Side-chain swaps in a minibinder against a heavy-metal chelation domain-containing protein

The target was a heavy-metal chelation domain-containing protein from Betaproteobacteria.

Target sequence: MASPVRNWLCEAARRIDAALGPARVARIVLPPLVDQPGKEGEFCAVQLDDGSVGLAFTLLDGTLAALHARGATTGAAALGLVGGYATGDGAARALGLAAINALTRRLFDRAGFVPGDSTDSFGSLALKAGDRLGMIGHFTPLIEQARALGIPVTVLELKAELVREEAGLVVTLDAQRLAGCNKIVSTSTLLLNDTFERVSEAWRGAEAVAIVGPSAGCPPDAFFAAGVSAVGTAWVAEADAFLARVAAGEKWGETSRKVTLTPQRYPGLDALLDKVGRS

Starting binder sequence: MTNDEIEDKYVEVLRALRGLHEFIQELYDSGSISKETFKEARSKNAEAVNLAFSIYEKVMGNDVWAHIMRH

Here is the predicted structure of the unmutated complex.
């Protein structure tokens, strides 16, 4: 596929697996297939044979239904799922990204790298008067915070029926509208819908850019190179309890930590691979 | 409380604080308060907004990101 960031993430996963030895899939855990899934039902999980867990968002365009119909392929090589991220449909992409995230966790654990706890939910944006907030995806709590501070908000969406304009809020299909924003937050879902390259061109002038969500558990090197200043994601702490809650469609946040990766504190993929001695 | 109930309450609080933000601006624009009073009121309102968010963030933990996001 013609996505440099997707290709880079697949290659990163191959390098991790080569350095640490071949990982196998122990479990694929899907949230229940229900008509109106809540926030707890938004993510699937891949667990590797060493216990490492990675997440991916499942609610794009029938992905969860397709995942349920597809069934689980346990015991297979993790790199088999990774290949689906490069060339597969939505279900294969979700499993592939979850596998990349699981391999990334395996590397971080083996290298002794622990990301810092997040000090705010949306990276290091620190919204204040005079800011102009750009948003890829619709984060209602952040929109309302910004509006209560008098900060104009521009939201980039992909569906024409979502386009609207209110005092202090514009929802648009036009990524170029983000160029006027000094602070930007993006859903990690952009890793699943082929929008990263187009959107990242629009945020080059921003003072701070955060990517947030459980799907962004992958190595952030390419994001930082594209001008991202922080990545906020989930760090699974109690794997068995976490997976049980995902399977049940239950609240899982207390079984994980909220963590942040920044260019200042993240050593780099090459450095982490060198540390485990197989780069 | 469910995560949806918590979010709804948070949004309700933020909408009220937005109303106060707008009212403070109207008072200043009309000459009803001094520049010094305006700056103090704006600062205090922003502190309340940020307090509300910090509480929401602590209560939600990782669930703050498990929100369905359109794109």
């Amino acid at each position: 596929m013609a996505s440099p960031v997707r290709n880079w993430l697949c290659e990163a996963a191959r390098r991790i697996d080569a350095a640490l030895g071949p990982a196998r899939v122990a479990r694929i855990v899907l949230p229940p297939l229900v008509d109106q899934p809540g926030k707890e039902g938004e993510f699937c999980a891949v667990q590797l044979d060493d216990g490492s867990v990675g997440l991916a968002f499942t609610l794009l365009d029938g992905t969860l239904a397709a995942l349920h119909a597809r069934g689980a392929t346990t015991g297979a090589a993790a790199l088999g799922l990774v290949g689906g991220y490069a060339t597969g449909d939505g279900a294969a992409r979700a499993l592939g990204l979850a596998a990349i995230n699981a391999l990334t966790r395996r590397l971080f654990d083996r290298a002794g790298f622990v990301p810092g706890d997040s000090t705010d939910s949306f990276g290091s944006l620190a919204l204040k008067a005079g800011d102009r907030l750009g948003m890829i995806g619709h984060f209602t709590p952040l929109i309302e915070q910004a509006r209560a501070l008098g900060i104009p908000v521009t939201v980039l969406e992909l569906k024409a029926e979502l386009v609207r304009e209110e005092a202090g809020l514009v929802v648009t299909l036009d990524a170029q509208r983000l160029a006027g924003c000094n602070k930007i937050v993006s859903t990690s879902t952009l890793l699943l819908n082929d929008t990263f390259e187009r959107v990242s061109e629009a945020w080059r002038g921003a003072e701070a850019v955060a990517i947030v969500g459980p799907s962004a558990g992958c190595p952030p090197d390419a994001f930082f190179a594209a001008g991202v200043s922080a990545v906020g994601t989930a760090w699974v702490a109690e794997a068995d309890a976490f997976l049980a809650r995902v399977a049940a469609g239950e609240k899982w946040g207390e079984t994980s930590r909220k963590v942040t990766l920044t260019p200042q504190r993240y050593p780099g993929l090459d450095a982490l691979l060198d540390k485990v001695g197989r780069s | 409380m469910t995560n949806d109930e918590i979010e709804d309450k948070y949004v309700e609080v933020l909408r009220a604080l937005r109303g106060l933000h707008e009212f403070i601006q109207e008072l200043y624009d009309s000459g009803s308060i001094s520049k010094e009073t305006f700056k103090e009121a704006r600062s205090k309102n922003a502190e309340a907004v940020n307090l509300a968010f910090s509480i929401y963030e602590k209560v939600m933990g990782n669930d703050v990101w498990a929100h369905i996001m359109r794109h």

All structures and binding effects described here were computed, not measured.

1. Modelling R18S with H67E gave essentially unaltered binding. On binder helix 1, Arg18 had sat near the like-charged target Arg147, whereas serine hydrogen-bonded to the backbone of target Ala148. On helix 3, His67 had hydrogen-bonded to target Lys39, and glutamate found no steady partner. A gain and a loss may have cancelled. The starting design stayed the baseline.

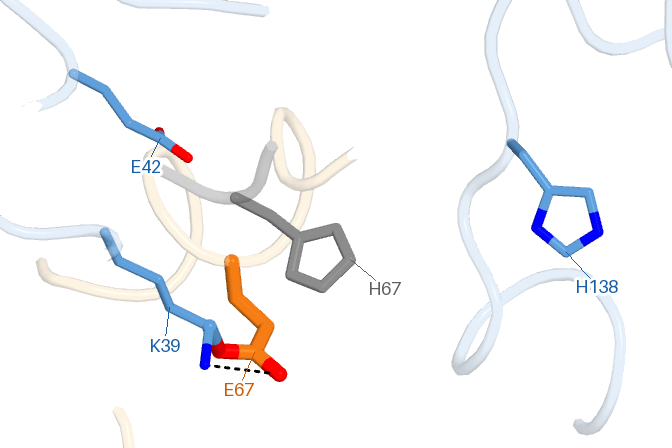
H67E near target Lys39, Glu42 and His138, with the old side chain gray, the new one orange and target residues blue. In every panel, a dashed line is a polar contact in that particular model; the text goes by what most predictions agree on, which may be fewer bonds.

2. The D4N, V49A mutant had a predicted hold neither tighter nor looser than the baseline's. Asn4 on binder helix 1 gave up aspartate's salt bridge to target Lys39. On helix 2, Ala49 only grazed target Gln145, Ala148 and Leu149, where valine had packed. Neither interaction seemed essential, and neither swap was kept.

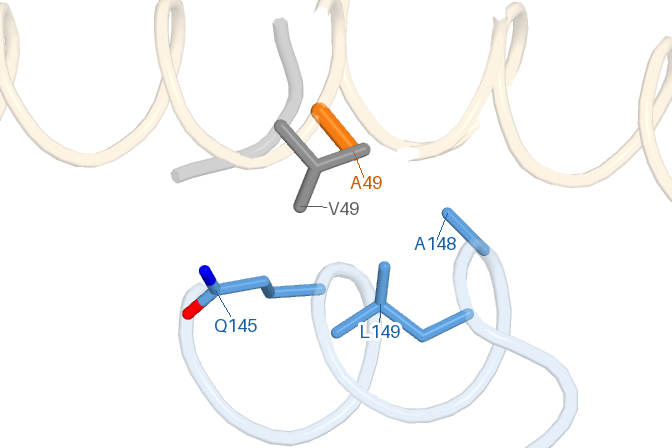
V49A beside target Gln145, Ala148 and Leu149.

3. With E7Y and H21F, both on helix 1, the complex was expected to form about as readily. Binder Tyr7 lost glutamate's salt bridge to target Lys39 but lay against Thr140 as well as Pro141, which may have compensated. Binder His21 had rested on target Gly150, while phenylalanine only brushed that area. The baseline was unchanged.

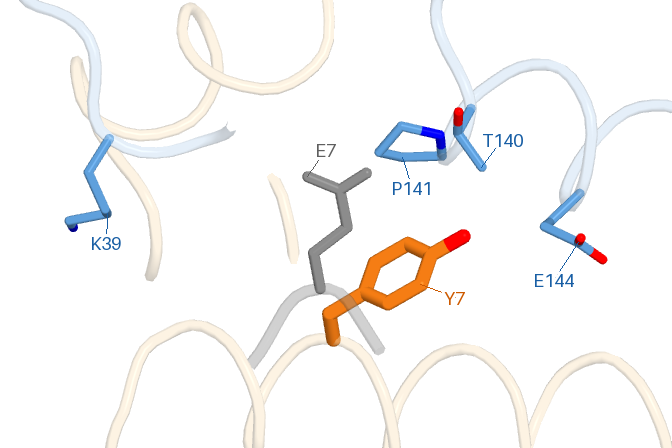
E7Y with target Lys39, Thr140, Pro141 and Glu144.

4. Introducing I68K into helix 3 left predicted affinity about level. The binder's isoleucine had made only glancing contact with target Leu59 and His138, and lysine just reached His138. So loosely engaged a position could apparently tolerate a positive charge. The swap was not carried forward.

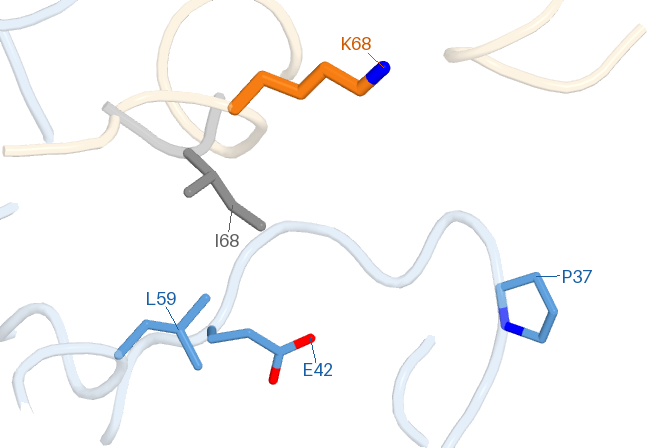
I68K with target Pro37, Glu42 and Leu59.

5. Relative to the baseline, R18I lowered predicted affinity. Isoleucine on helix 1 still packed against target Arg147 and Ala148, without arginine's like charge, though binder His21 lost touch with target Gly150. The contacts don't clearly explain the drop, but removing the charge was evidently not enough to help. Arginine stayed.

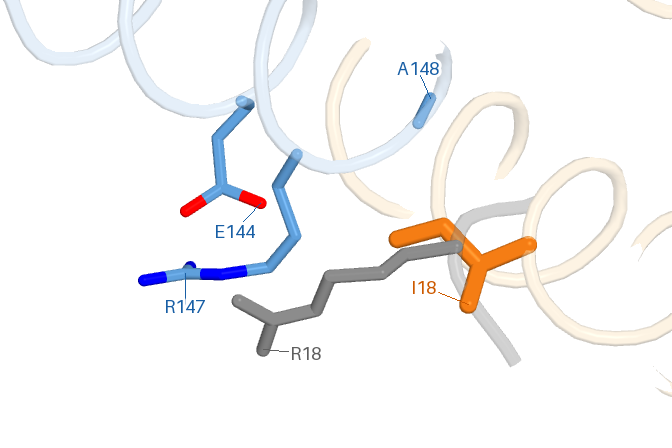
R18I beside target Glu144, Arg147 and Ala148.

6. In the V49M mutant, modelled recognition of the target was far poorer. Methionine on helix 2 kept valine's contacts with target Ala148 and Leu149, and its backbone hydrogen-bonded to Gln145. On binder helix 1, however, Glu7 came off target Pro141 and Arg15 lost its salt bridge to target Glu144. Since alanine had been tolerated here, the longer side chain may have crowded the site and disturbed the neighboring helix. It was dropped.

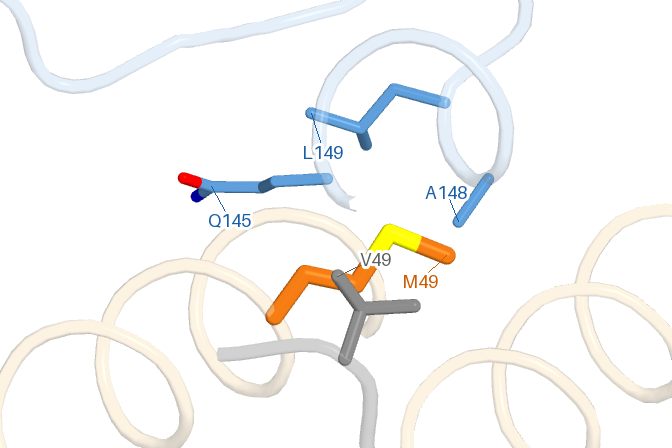
V49M against target Gln145, Ala148 and Leu149.

7. For R18Y, the model gave improved binding. Tyrosine on helix 1 preserved the packing against target Arg147 and Ala148, removed the like-charge pairing, and hydrogen-bonded to the backbone of target Ala167. Binder Asn62 also gained hydrogen bonds to the target backbone at Gly253 and Ser256. Given the isoleucine result, the ring's shape or hydroxyl probably mattered more than neutrality alone. This mutant became the baseline.

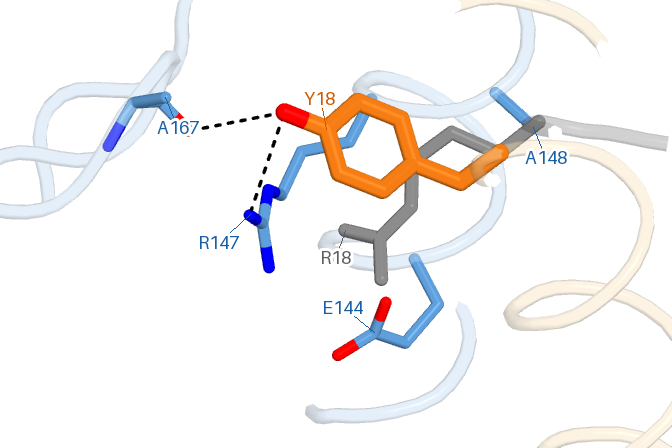
R18Y with target Glu144, Arg147, Ala148 and Ala167.

8. Pairing F53Y with M69L made little difference to the computed hold on the target. Tyr53 on binder helix 2 retained phenylalanine's packing against target Phe122 and Gln145, adding hydrogen bonds to Asp120 and the Ser121 backbone. On helix 3, Met69 had reached target Thr187, Val212 and Gly213, but leucine kept only Thr187. Lost packing may have offset the new polar contacts. Neither swap was retained.

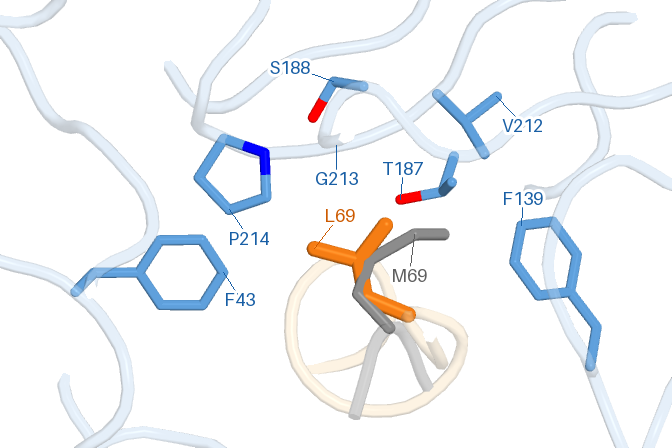
M69L among target Phe43, Phe139, Thr187, Val212 and Gly213.

9. A binder carrying I68F was predicted to form the complex about as readily as the baseline. Ile68 on helix 3 by now lay against target Phe122 and Phe139, and phenylalanine extended the contact to residues including Met135, Val185, Thr187 and Val212. This largely nonpolar patch seemed to have room for a ring, but the contacts don't explain why filling it brought no benefit. Isoleucine remained.

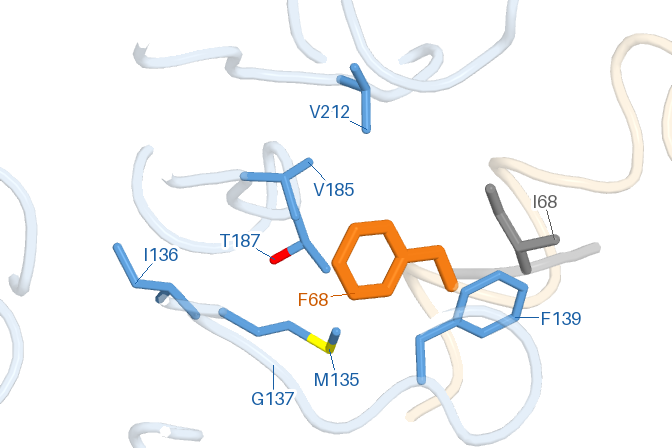
I68F among target Met135, Phe139, Val185, Thr187 and Val212.

10. Putting D63K into helix 3 sharply lowered predicted affinity. The binder's aspartate had sat near the like-charged target Glu40 but hydrogen-bonded to the Gly253 backbone. Lysine instead formed a salt bridge with target Glu42, and the binder shifted, its Val11 moving from target Thr140 and Pro141 to Glu144. Aspartate may have helped set the binder's position in a way the new charge pair could not. The swap was discarded.

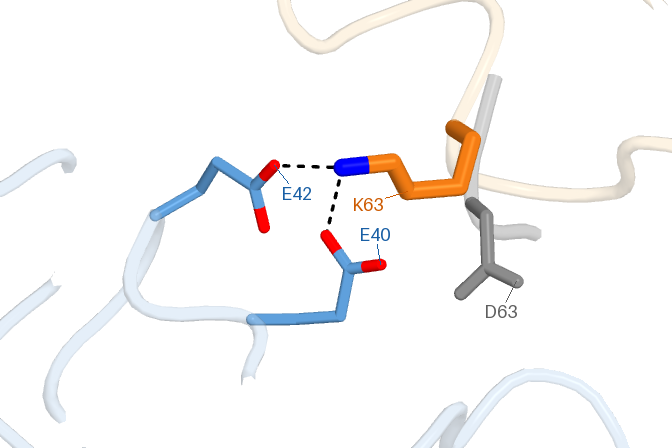
D63K near target Glu40 and Glu42, with the old binder laid onto the new pose.

11. Compared with the baseline, W65L plus H67R raised predicted affinity. Both positions lay on binder helix 3. Leu65 gave up tryptophan's contacts with target Ser118, Ser121 and Gly232, kept Val212, Thr233 and Lys258, and added Gly213, Pro214 and Ala234. Binder Arg67 made a salt bridge to target Glu40, which histidine had only skimmed. A snugger aliphatic fit and a complementary charge were both plausible causes, but neither swap was tested alone. Both entered the baseline.

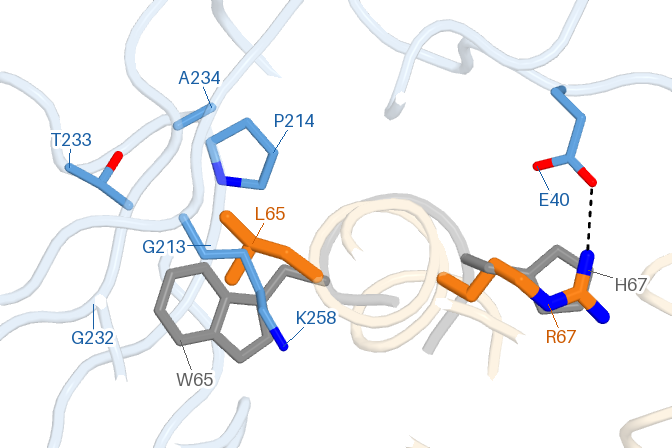
W65L and H67R with target Glu40, Gly213, Pro214, Thr233, Ala234 and Lys258.

12. In the A66F, I68E mutant, computed recognition of the target was poorer. On helix 3, Ala66 had rested on target Trp252. Phenylalanine also took up target Pro214 and Ala234, which binder Leu65 lost. Binder Glu68 made only faint contacts, forfeiting isoleucine's packing against target Phe122, Phe139 and Val212. Either crowding between binder neighbors or a carboxylate beside a nonpolar patch could have been responsible. Both swaps were dropped.

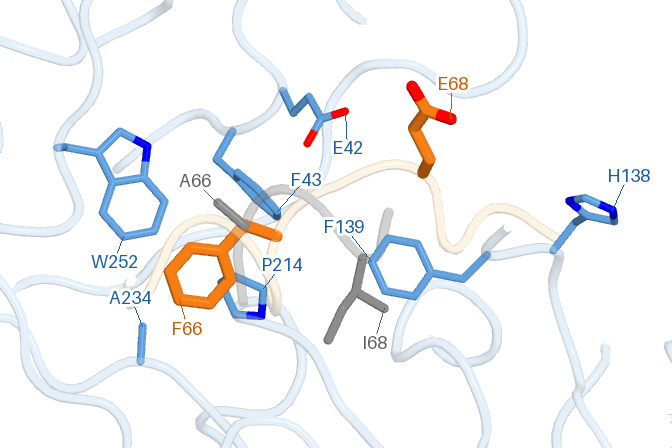
A66F and I68E with target Glu42, His138, Phe139, Pro214, Ala234 and Trp252.

13. The reversal Y18R left modelled binding about unaltered. Arginine on helix 1 packed against target Arg147 and Ala148 as tyrosine had, and a salt bridge to target Glu144 may have balanced its repulsion from Arg147. In this baseline, tyrosine no longer hydrogen-bonded to target Ala167, so its earlier advantage seemed to depend on the rest of the interface. Tyrosine stayed.

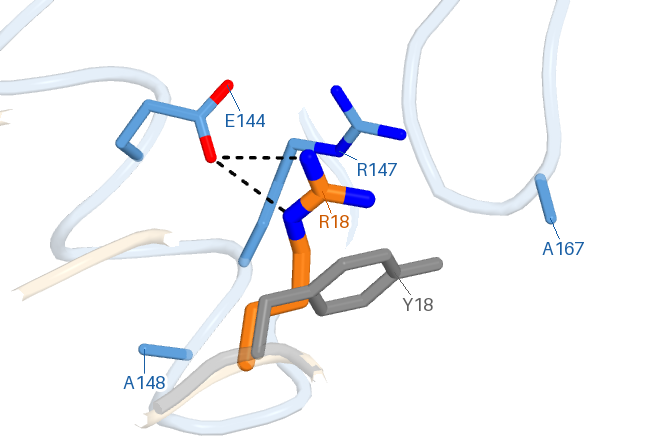
Y18R with target Glu144, Arg147, Ala148 and Ala167.

14. The helix 2 swap A46L loosened the predicted hold. Leucine packed against target Leu149, which alanine had scarcely reached, but binder His21 left target Gly150 and binder Arg70 lost its salt bridge to target Glu40. As with V49M, extra bulk here may have disturbed how the binder sat. Alanine was kept.

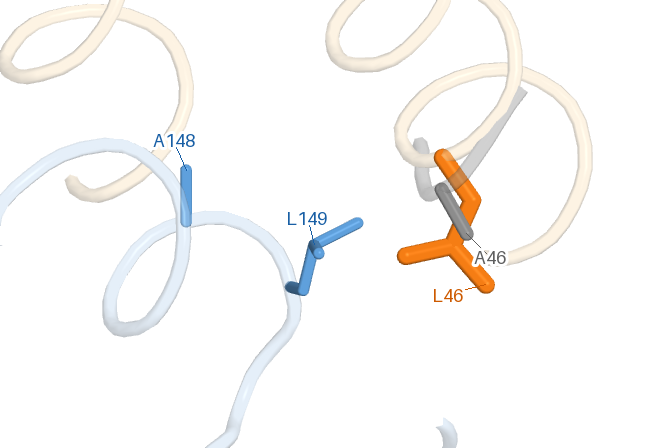
A46L beside target Ala148 and Leu149.

15. With Y18R and V64I together, the complex was expected to form about as readily as the baseline's. Binder Arg18 again paired with target Glu144 while lying near Arg147. On helix 3, Ile64 rested on target Ser121 just as valine had, so the added carbon appeared to offer little. The baseline stood.

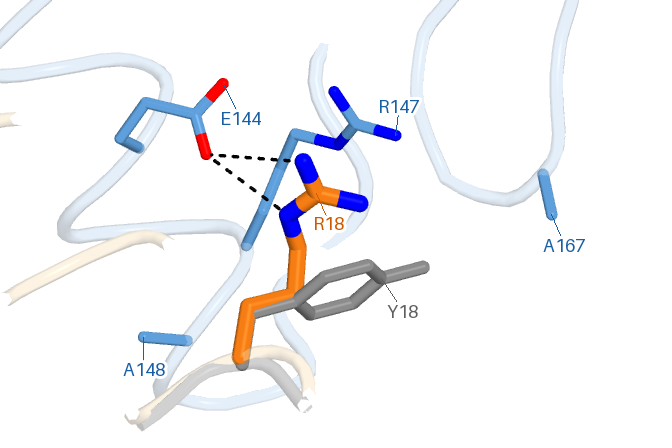
Y18R near target Glu144, Arg147, Ala148 and Ala167.

16. Introducing N3Q and L17M into helix 1 kept predicted affinity near the baseline. Binder Gln3 exchanged asparagine's hydrogen bond to target Glu40 for packing against Lys251, and binder Met17, like leucine, only grazed target Ala148. Binder Arg70 lost its Glu40 salt bridge here too, suggesting that this loss alone did not explain the A46L result. Neither swap was kept.

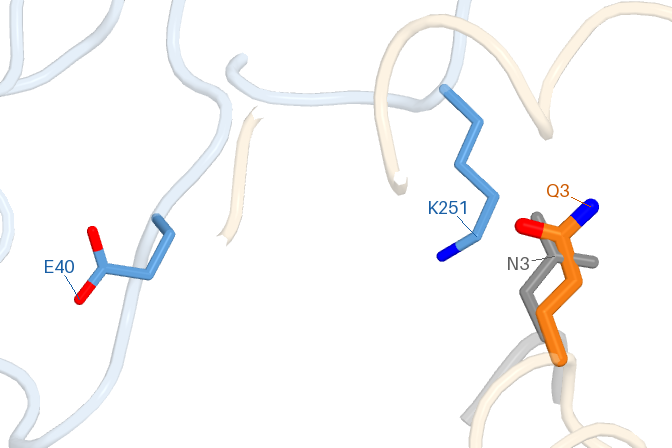
N3Q near target Glu40 and Lys251.

The best design overall was mutant 11, carrying R18Y, W65L and H67R. It was predicted to bind far better than the start, with a confidently modelled interface.

Final binder sequence: MTNDEIEDKYVEVLRALYGLHEFIQELYDSGSISKETFKEARSKNAEAVNLAFSIYEKVMGNDVLARIMRH

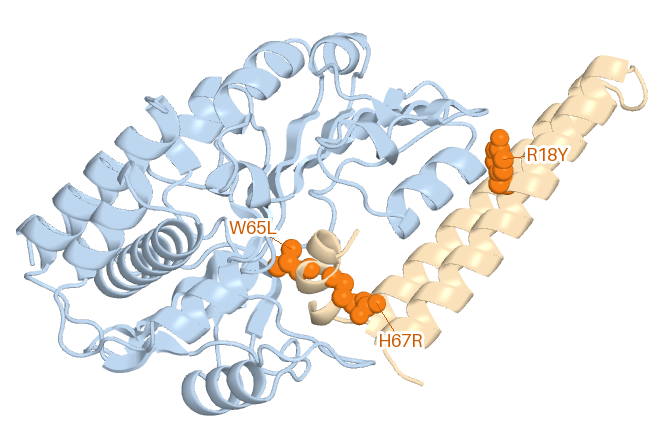
The final complex, with the target pale blue, the binder pale orange and side chains that differ from the start as orange spheres.

Overall, the predictions favored nonpolar side chains along binder helix 3: Leu65 against target Val212, Pro214 and Ala234, a small Ala66 on target Trp252, isoleucine or phenylalanine at 68 by target Phe122 and Phe139, and Met69 by target Phe43 and Phe57. Around these they favored polar anchors, with binder Asn62 and Asp63 bonding to the target backbone at Gly253, and binder Arg67 and Arg70 facing target Glu40.

On helix 2, the favored design had an aromatic residue at 53 against target Phe122, binder Glu57 paired with target Lys258, and small residues at 46 and 49. Helix 1 covered target Pro141 through Ala148, with tyrosine at 18, although arginine matched it in the final background. The predictions argued against lysine at binder position 63, bulk at 46 or 49, isoleucine at 18, and the combination of Phe66 with Glu68.